The target was a YolD-like family protein from Paenibacillus macquariensis.

Target sequence: MNAVPKPSGKKSTVSRPKRDDFELEELAEKIGEAKESSKRLRFVVWRNNDLIEGIVTELEPATQRVHIQTRDNGLLKILFIDILRADNIE

Starting nanobody, numbered sequentially along the chain: QVQLVESGGGLVQAGGSLRLSCAASGFTTRLYIMWWYRQAPGKEREWVAAISLVGSQIWYADSVKGRFTISRDNAKNTVYLQMNSLKPEDTAVYYCNVRNLARLSDEDQYWGQGTQVTVSA

The two are predicted to dock like this:
Amino acid sequence: MNAVPKPSGKKSTVSRPKRDDFELEELAEKIGEAKESSKRLRFVVWRNNDLIEGIVTELEPATQRVHIQTRDNGLLKILFIDILRADNIE
Amino acid sequence: QVQLVESGGGLVQAGGSLRLSCAASGFTTRLYIMWWYRQAPGKEREWVAAISLVGSQIWYADSVKGRFTISRDNAKNTVYLQMNSLKPEDTAVYYCNVRNLARLSDEDQYWGQGTQVTVSA
């Protein structure tokens, strides 16, 4: 008897991509500007294969989390350093 | 390498005002959030206000909203805390702190030595 369940985890052993300080400063500035303008952005998040789209409502300094209000998945709280890229939508 | 020096504390009557300064040096990036914390005798240290150096975001604790204003002068690498309508419960040692928003641990976090604020009834 050999059950054929697929592995439950797709835990990545890949470390978070490094970005230099200038790249991270640019990301922080874009997120801050998007919050002030209530502009929707498309986010690429480390260890998340789904693109996240939403409006930045807050950068919470005590937890270092960016709060993103999505249409379908409610309010998400994502570590700043886990956001790999933020793109304009249209 | 980063150094923080607080000043501007003192004794003031309830209802009065003080302005604290935090002079900073040694920054190599703008990824810092600068914080004011306070600690009253017998209490846990608590944050009261913060400002990011990139994106110009500002935060206040509920207990000080409307009374305290944080600001900065980039030319002098100085952050200010304007404290108005002071109450005896604002009595504490006030600390300046910086923390890199892209770091998850206490690496690249720094504290000043503190400045005493005493508000008499």

All structures and binding outcomes here were computed, and none was tested by experiment.

## Step 1: G55L, N100H, L104I

In the binder, Gly55 in CDR2 had no steady contact, while in CDR3 Asn100 grazed the target's Gln64 and Leu104 packed against its Leu79 and Ile81. Carrying G55L, N100H and L104I, the binder was predicted to bind better than the starting design and became the baseline.

Leu55 reached the target's Ala28 and Leu59, and His100 formed a backbone hydrogen bond to Gln64. These gains may have outweighed the lighter contact of Ile104 and the loss of the binder's Arg99 bond to Gln64.

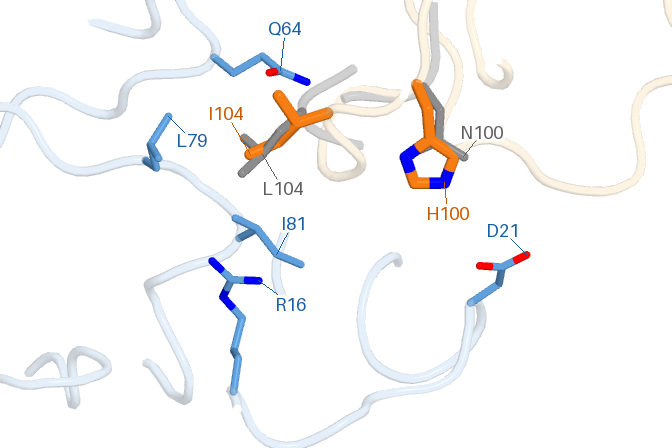
L104I and N100H near the target's Asp21, Gln64, Leu79 and Ile81, with old side chains gray, new ones orange and target residues blue. The close-ups each come from a single predicted structure, whose polar contacts are dashed; the text goes by what most predictions agree on, which may be fewer bonds.

## Step 2: L55Y, Q57Y, A102F

The binder's Leu55 lay against the target's Ala28 and Leu59, Gln57 hydrogen-bonded to its Lys35, and Ala102 met its Phe80 and Ile81. With three aromatic substitutions, predicted binding was far weaker than the baseline's.

Tyr57 kept the glutamine's contacts, Tyr55 shifted to the target's Glu29, Gly32 and Glu33, and Phe102 additionally reached Leu24 and Ala28. The rings found partners but may have crowded the helical surface.

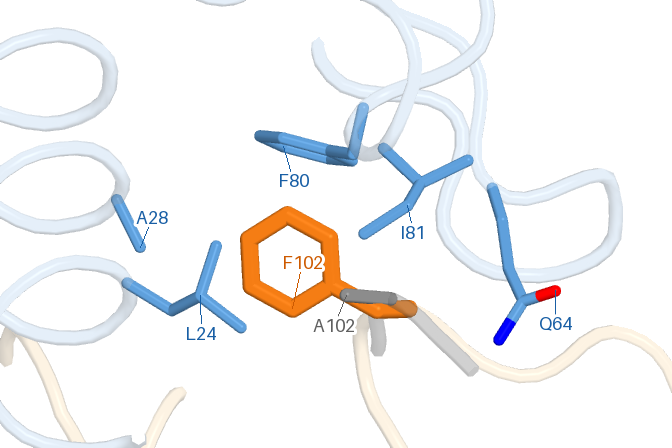
A102F beside the target's Leu24, Ala28, Phe80 and Ile81.

## Step 3: L31G, Q57Y, H100N

Leu31 in the binder's CDR1 packed against the target's Asp21, Leu24 and Glu25; Gln57 bonded to Lys35, and His100 to Gln64. The variant's modelled binding fell far short of the baseline.

No reliable pose emerged. Glycine removed the whole side chain from a well-contacted position, a plausible cost that could not be separated from the other changes.

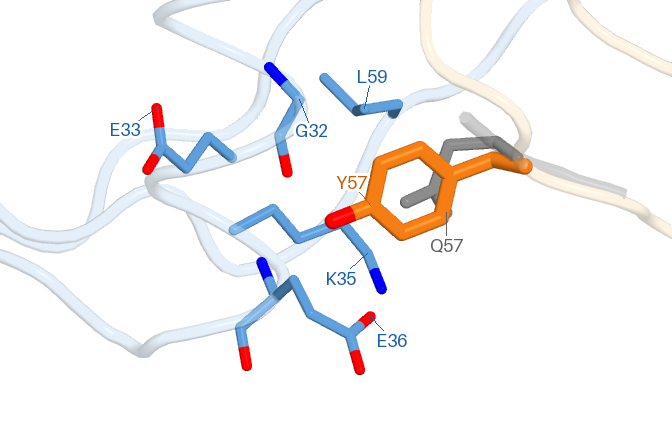
Q57Y, laid onto the baseline pose, near the target's Lys35 and Leu59.

## Step 4: L31M, W59L, R99P

Besides Leu31 on the target helix, this step changed the binder's Trp59, which packed on the target's Leu59 and Pro61 and bonded to the Leu59 backbone, and Arg99, which brushed Ala62. With these substitutions in place, the binder was expected to bind far worse.

Its placement was uncertain. Leucine lacks tryptophan's broad ring and hydrogen-bond donor, and proline could have distorted the base of CDR3.

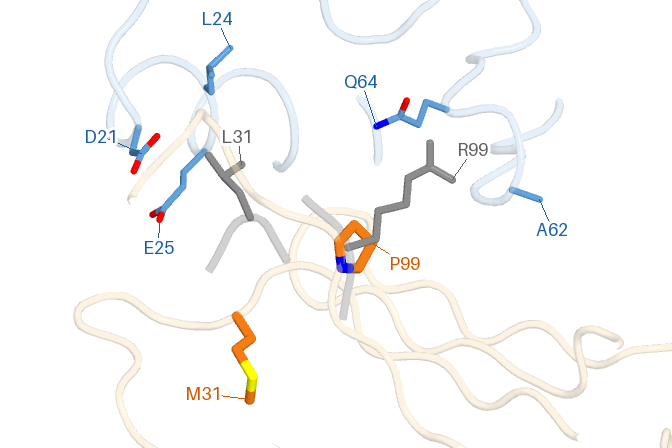
L31M and R99P, laid onto the baseline pose, near the target's Leu24, Glu25 and Ala62.

## Step 5: S52L, R103K, S105D

The binder's Ser52 and Ser105 had no steady partners, whereas Arg103 formed a salt bridge with the target's Asp21 and a backbone bond to Gln64. Against the baseline, predicted binding was stronger, and all three substitutions were carried forward.

Lys103 kept the backbone bond without the salt bridge, Leu52 grazed the target's Leu59, and Asp105 stayed free. The binder's Leu55 moved from Ala28 and Leu59 to Glu29 and Gly32, and its Trp59 bonded to the target's Glu58. CDR2 may have settled more favorably, though no single cause stood out.

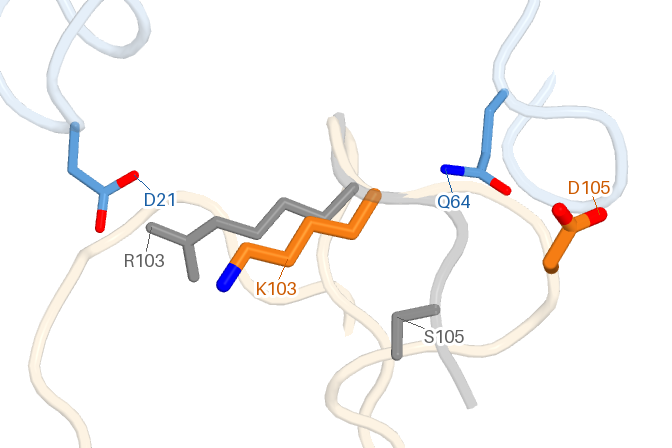
R103K and S105D with the target's Asp21 and Gln64.

## Step 6: R30A, I33L, L101I

The binder's Arg30 formed salt bridges with the target's Glu25 and Glu29, Ile33 rested on Pro61, and Leu101 packed against the target's Leu59 and Phe80. Carrying these substitutions, the binder was predicted to bind worse than the baseline.

Ala30 retained only a backbone bond to Glu25. Leu33 still met Pro61, but Ile101 lost Leu59, and the binder's His100 lost its bonds to Asp21 and Gln64. Removing a positive charge from an acidic helix probably contributed.

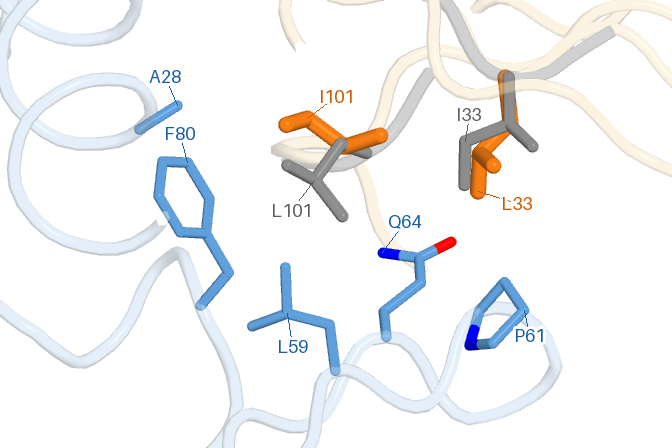
L101I and I33L near the target's Leu59, Pro61 and Phe80.

## Step 7: W35M, L101S, A102M

The binder's Trp35 covered the target's Pro61 and Ala62, while Leu101 and Ala102 shared its Phe80. This variant was computed to bind far more weakly than the baseline.

Met35 made no steady contact and Ser101 only brushed Gln64 and Phe80. Met102 extended to the target's Leu24, but that apparently could not compensate for lost nonpolar packing at two sites, and its bulk may itself have been unfavorable.

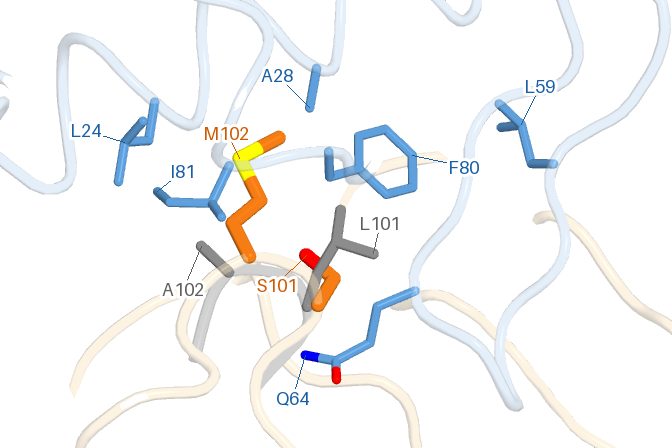
A102M and L101S near the target's Leu24, Gln64, Phe80 and Ile81.

## Step 8: L31F, V54I, I104L

The binder's Leu31 sat against the target's Asp21, Leu24 and Glu25, Val54 against Glu25 and Glu29, and Ile104 against Leu79. The variant greatly underperformed the baseline in predicted binding.

Ile54 and Leu104 kept the same partners. Phe31 left Asp21 and reached Ala28 and Phe80, while the binder's His100 lost its backbone bond to Gln64. The larger ring may have displaced neighboring parts of the interface.

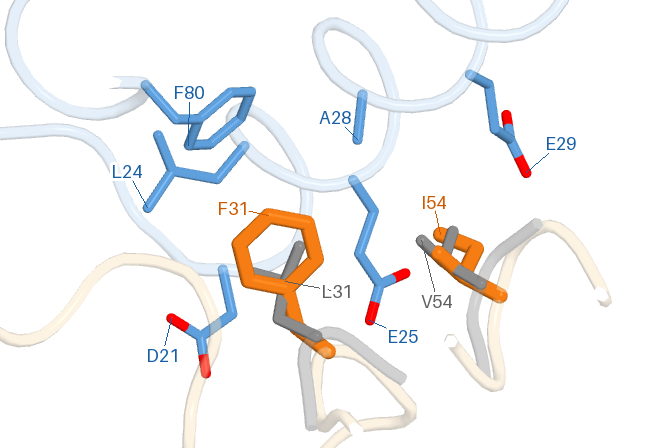
L31F and V54I beside the target's Leu24, Glu25, Glu29 and Phe80.

## Step 9: T29I, R30K, L31R

These consecutive CDR1 residues all faced the target's acidic helix: Thr29 hydrogen-bonded to Glu25, Arg30 paired with Glu25 and Glu29, and Leu31 packed on Asp21, Leu24 and Glu25. With all three replaced, the binder was expected to bind far worse.

The complex could not be modelled with confidence. Added positive charge was evidently not enough, perhaps because the threonine hydroxyl and leucine's fit against Leu24 were both gone.

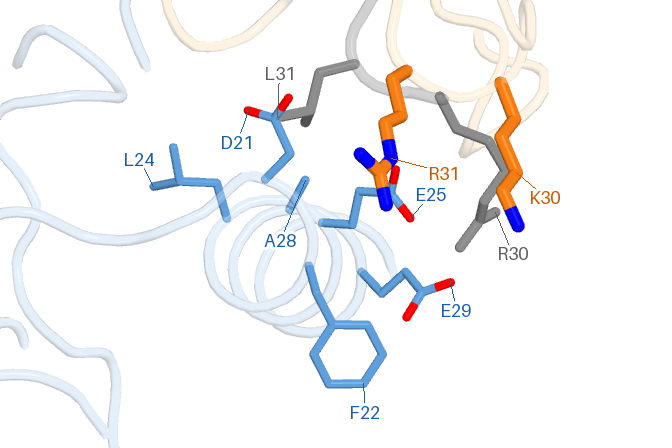
L31R and R30K, laid onto the baseline pose, near the target's Asp21, Leu24, Glu25 and Glu29.

## Step 10: T29A, L31Y, I104S

The binder's Thr29 and Leu31 both touched the target's Asp21 and Glu25, and Ile104 packed on its Leu79. Relative to the baseline, modelled binding was far weaker.

Again there was no dependable pose. Alanine cannot supply threonine's side-chain hydrogen bond, tyrosine may have been too large, and serine offers little to a leucine.

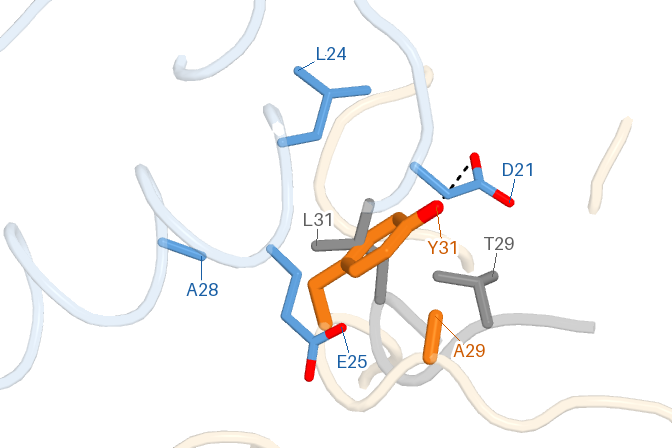
L31Y and T29A near the target's Asp21, Leu24 and Glu25.

## Step 11: L55N, Q57S, I104T

The binder's Leu55 lay over the target's Glu29 and Gly32, Gln57 now only skimmed its Lys35, Glu58 and Leu59, and Ile104 met Leu79. Carrying three smaller polar residues, the binder was predicted to bind worse.

Asn55 bonded to the target's Ala28 backbone, Ser57 lost contact, and Thr104 stayed on Leu79. The new bond probably did not repay the lost packing, and the binder's His100 also released Asp21.

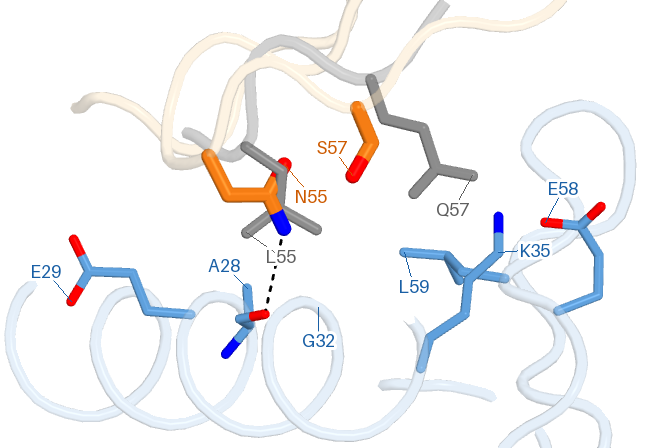
L55N and Q57S near the target's Ala28, Glu29, Gly32 and Lys35.

## Step 12: R30Y, V54I, L55K

The binder's Arg30, Val54 and Leu55 converged on the target's Glu29, with Arg30 also pairing with Glu25. This variant was computed to bind far more weakly than the baseline.

Lys55 gained a salt bridge to the target's Glu36 and Ile54 kept its partners, but Tyr30 held only the backbone bond to Glu25. As with Ala30, the loss of arginine's ion pairs was a likely cost, which a charge farther along the helix did not offset.

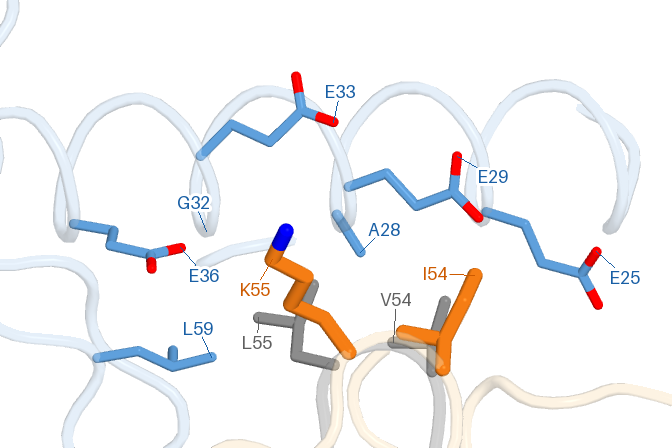
L55K and V54I beside the target's Glu25, Glu29, Gly32 and Glu36.

## Step 13: T29V, V54L, L55T

The binder's Thr29 bonded to the target's Glu25 and packed on Asp21, while Val54 and Leu55 lay along the same helix. The variant's predicted binding was far below the baseline's.

Leu54 kept its contacts and Thr55 lost Gly32. Val29, shaped like threonine but without the hydroxyl, made no steady contact, and neighboring Arg30 lost its Glu29 salt bridge. This suggested that the hydroxyl helped position CDR1.

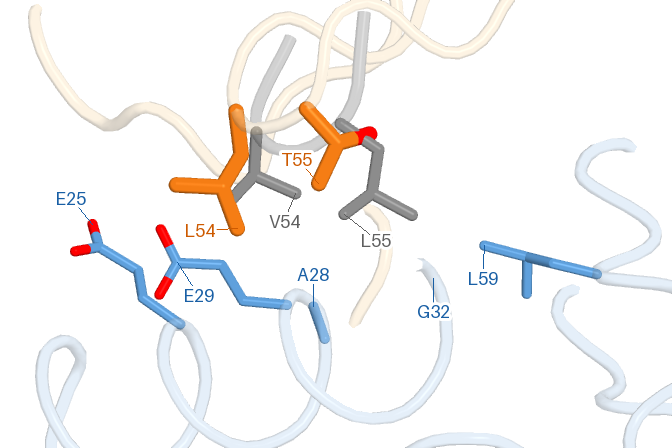
V54L and L55T near the target's Glu25, Glu29 and Gly32.

## Step 14: T29S, L31F, I33V

In CDR1, Thr29 bonded to the target's Glu25, Leu31 packed on Asp21, Leu24 and Glu25, and Ile33 touched Pro61. With these substitutions in place, the binder was expected to bind far worse.

Ser29 bonded to Asp21 instead, and Val33 stayed on Pro61. Phe31 again left Asp21 and reached the target's Phe80, which the binder's Ala102 no longer touched. The ring may have intruded on space used by CDR3.

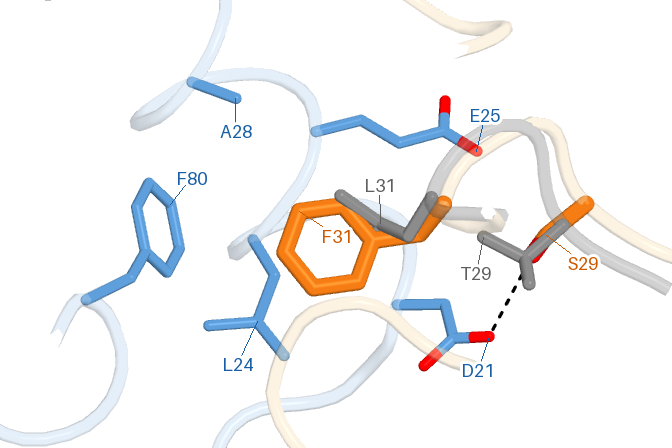
L31F and T29S beside the target's Asp21, Leu24, Glu25 and Phe80.

## Step 15: L31D, H100K, L101W

The binder's Leu31 packed on the helix, His100 bonded to the target's Asp21 and Gln64, and Leu101 met its Leu59, Gln64 and Phe80. Compared with the baseline, predicted binding was far weaker.

No trustworthy pose was obtained. Aspartate would put a negative charge between the target's Asp21 and Glu25, and tryptophan may not have fitted beside Phe80.

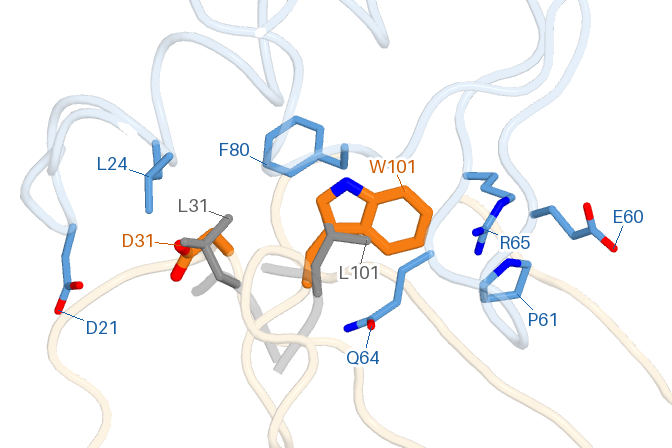
L101W and L31D near the target's Asp21, Leu24, Gln64 and Phe80.

## Step 16: M34V, I58T, D106P

The binder's Met34, Ile58 and Asp106, one in each CDR, had no steady contact with the target. Carrying these substitutions, the binder was predicted to bind better, and it became the baseline.

The new residues made no steady contact either, although the binder's Leu101 gained packing on the target's Gln64. The contacts explained little; proline may have stiffened CDR3, or the other changes may have supported their loops.

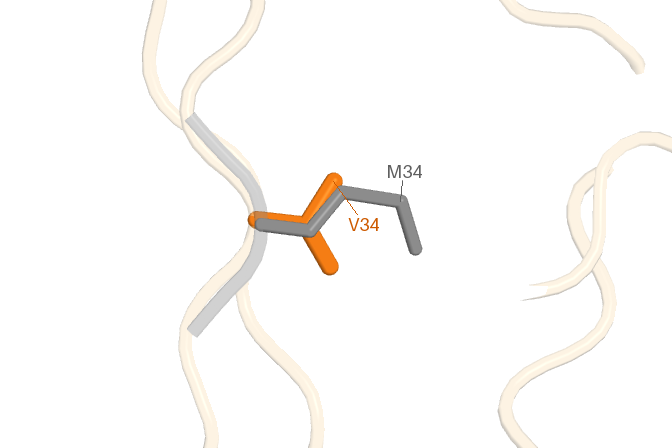
M34V, with no target residue close enough to be drawn.

## Step 17: L55G, I104P, D105S

The binder's Leu55 packed on the target's Glu29 and Gly32, Ile104 on Leu79, and Asp105 had no steady partner. This variant was computed to bind more weakly than the baseline.

Gly55 merely brushed Glu29, Pro104 left Leu79, and Ser105 remained free. The binder's Leu101 and Lys103 both lost their backbone bonds to Gln64, suggesting that proline at this position bent CDR3 out of register.

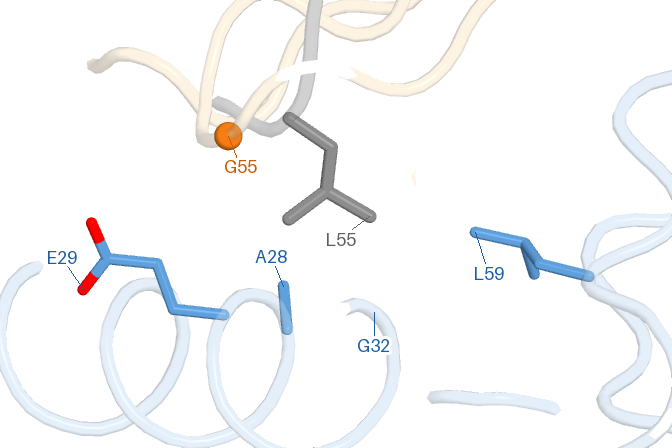
L55G beside the target's Ala28, Glu29 and Gly32.

## Step 18: L31I, L55M, A102V

The binder's Leu31 and Leu55 lay on the target helix, and Ala102 against its Phe80 and Ile81. The variant's modelled binding fell far behind the baseline.

Ile31 and Val102 kept their partners, while Met55 lost Glu29. Elsewhere, the binder's Thr29 lost its Glu25 bond and Ile104 left Leu79. Side chains branched close to the backbone may have shifted both loops despite their similar chemistry.

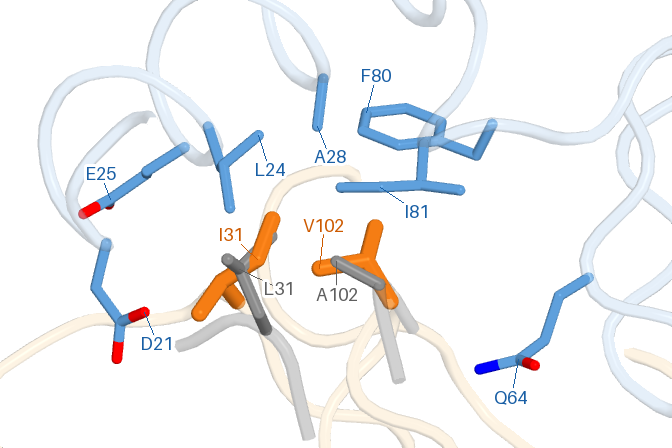
L31I and A102V near the target's Leu24, Glu25, Phe80 and Ile81.

## What the predictions favored

The best design came from step 16 and combined M34V, S52L, G55L, I58T, N100H, R103K, L104I, S105D and D106P. It had a confidently modelled interface and was predicted to bind far better than the start.

Final sequence: QVQLVESGGGLVQAGGSLRLSCAASGFTTRLYIVWWYRQAPGKEREWVAAILLVLSQTWYADSVKGRFTISRDNAKNTVYLQMNSLKPEDTAVYYCNVRHLAKIDPEDQYWGQGTQVTVSA

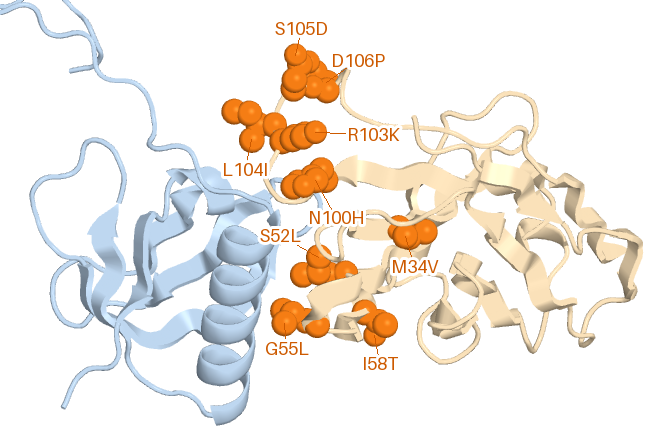
The final complex, with the target pale blue, the binder pale orange and side chains that differ from the start as orange spheres.

Substitutions always came in groups, so preferences at single positions remained inferences. Along the target's acidic helix, the predictions favored Thr29 as a hydrogen-bond donor to Glu25, Arg30 as a positive partner for Glu25 and Glu29, and Leu31 against Leu24. Every variant that replaced Leu31, even with isoleucine or methionine, was predicted to bind far worse. The binder's Val54 and Leu55 supplied compact nonpolar packing farther along that helix.

Around the target's Pro61, the models favored keeping the binder's Ile33 and the broad rings of Trp35 and Trp59. In CDR3, they favored His100 bonding to the target's Asp21, a backbone able to bond to its Gln64, and Leu101, a small Ala102 and Ile104 against its hydrophobic Leu79, Phe80 and Ile81.

The predictions disfavored variants with extra bulk at binder positions 54 and 102, small polar residues in place of the packing leucines, loss of charge at 30, or proline at 104. Modelled gains came when the CDR1 contacts and both tryptophans were preserved and the changes fell mostly at the edges of the interface or behind it.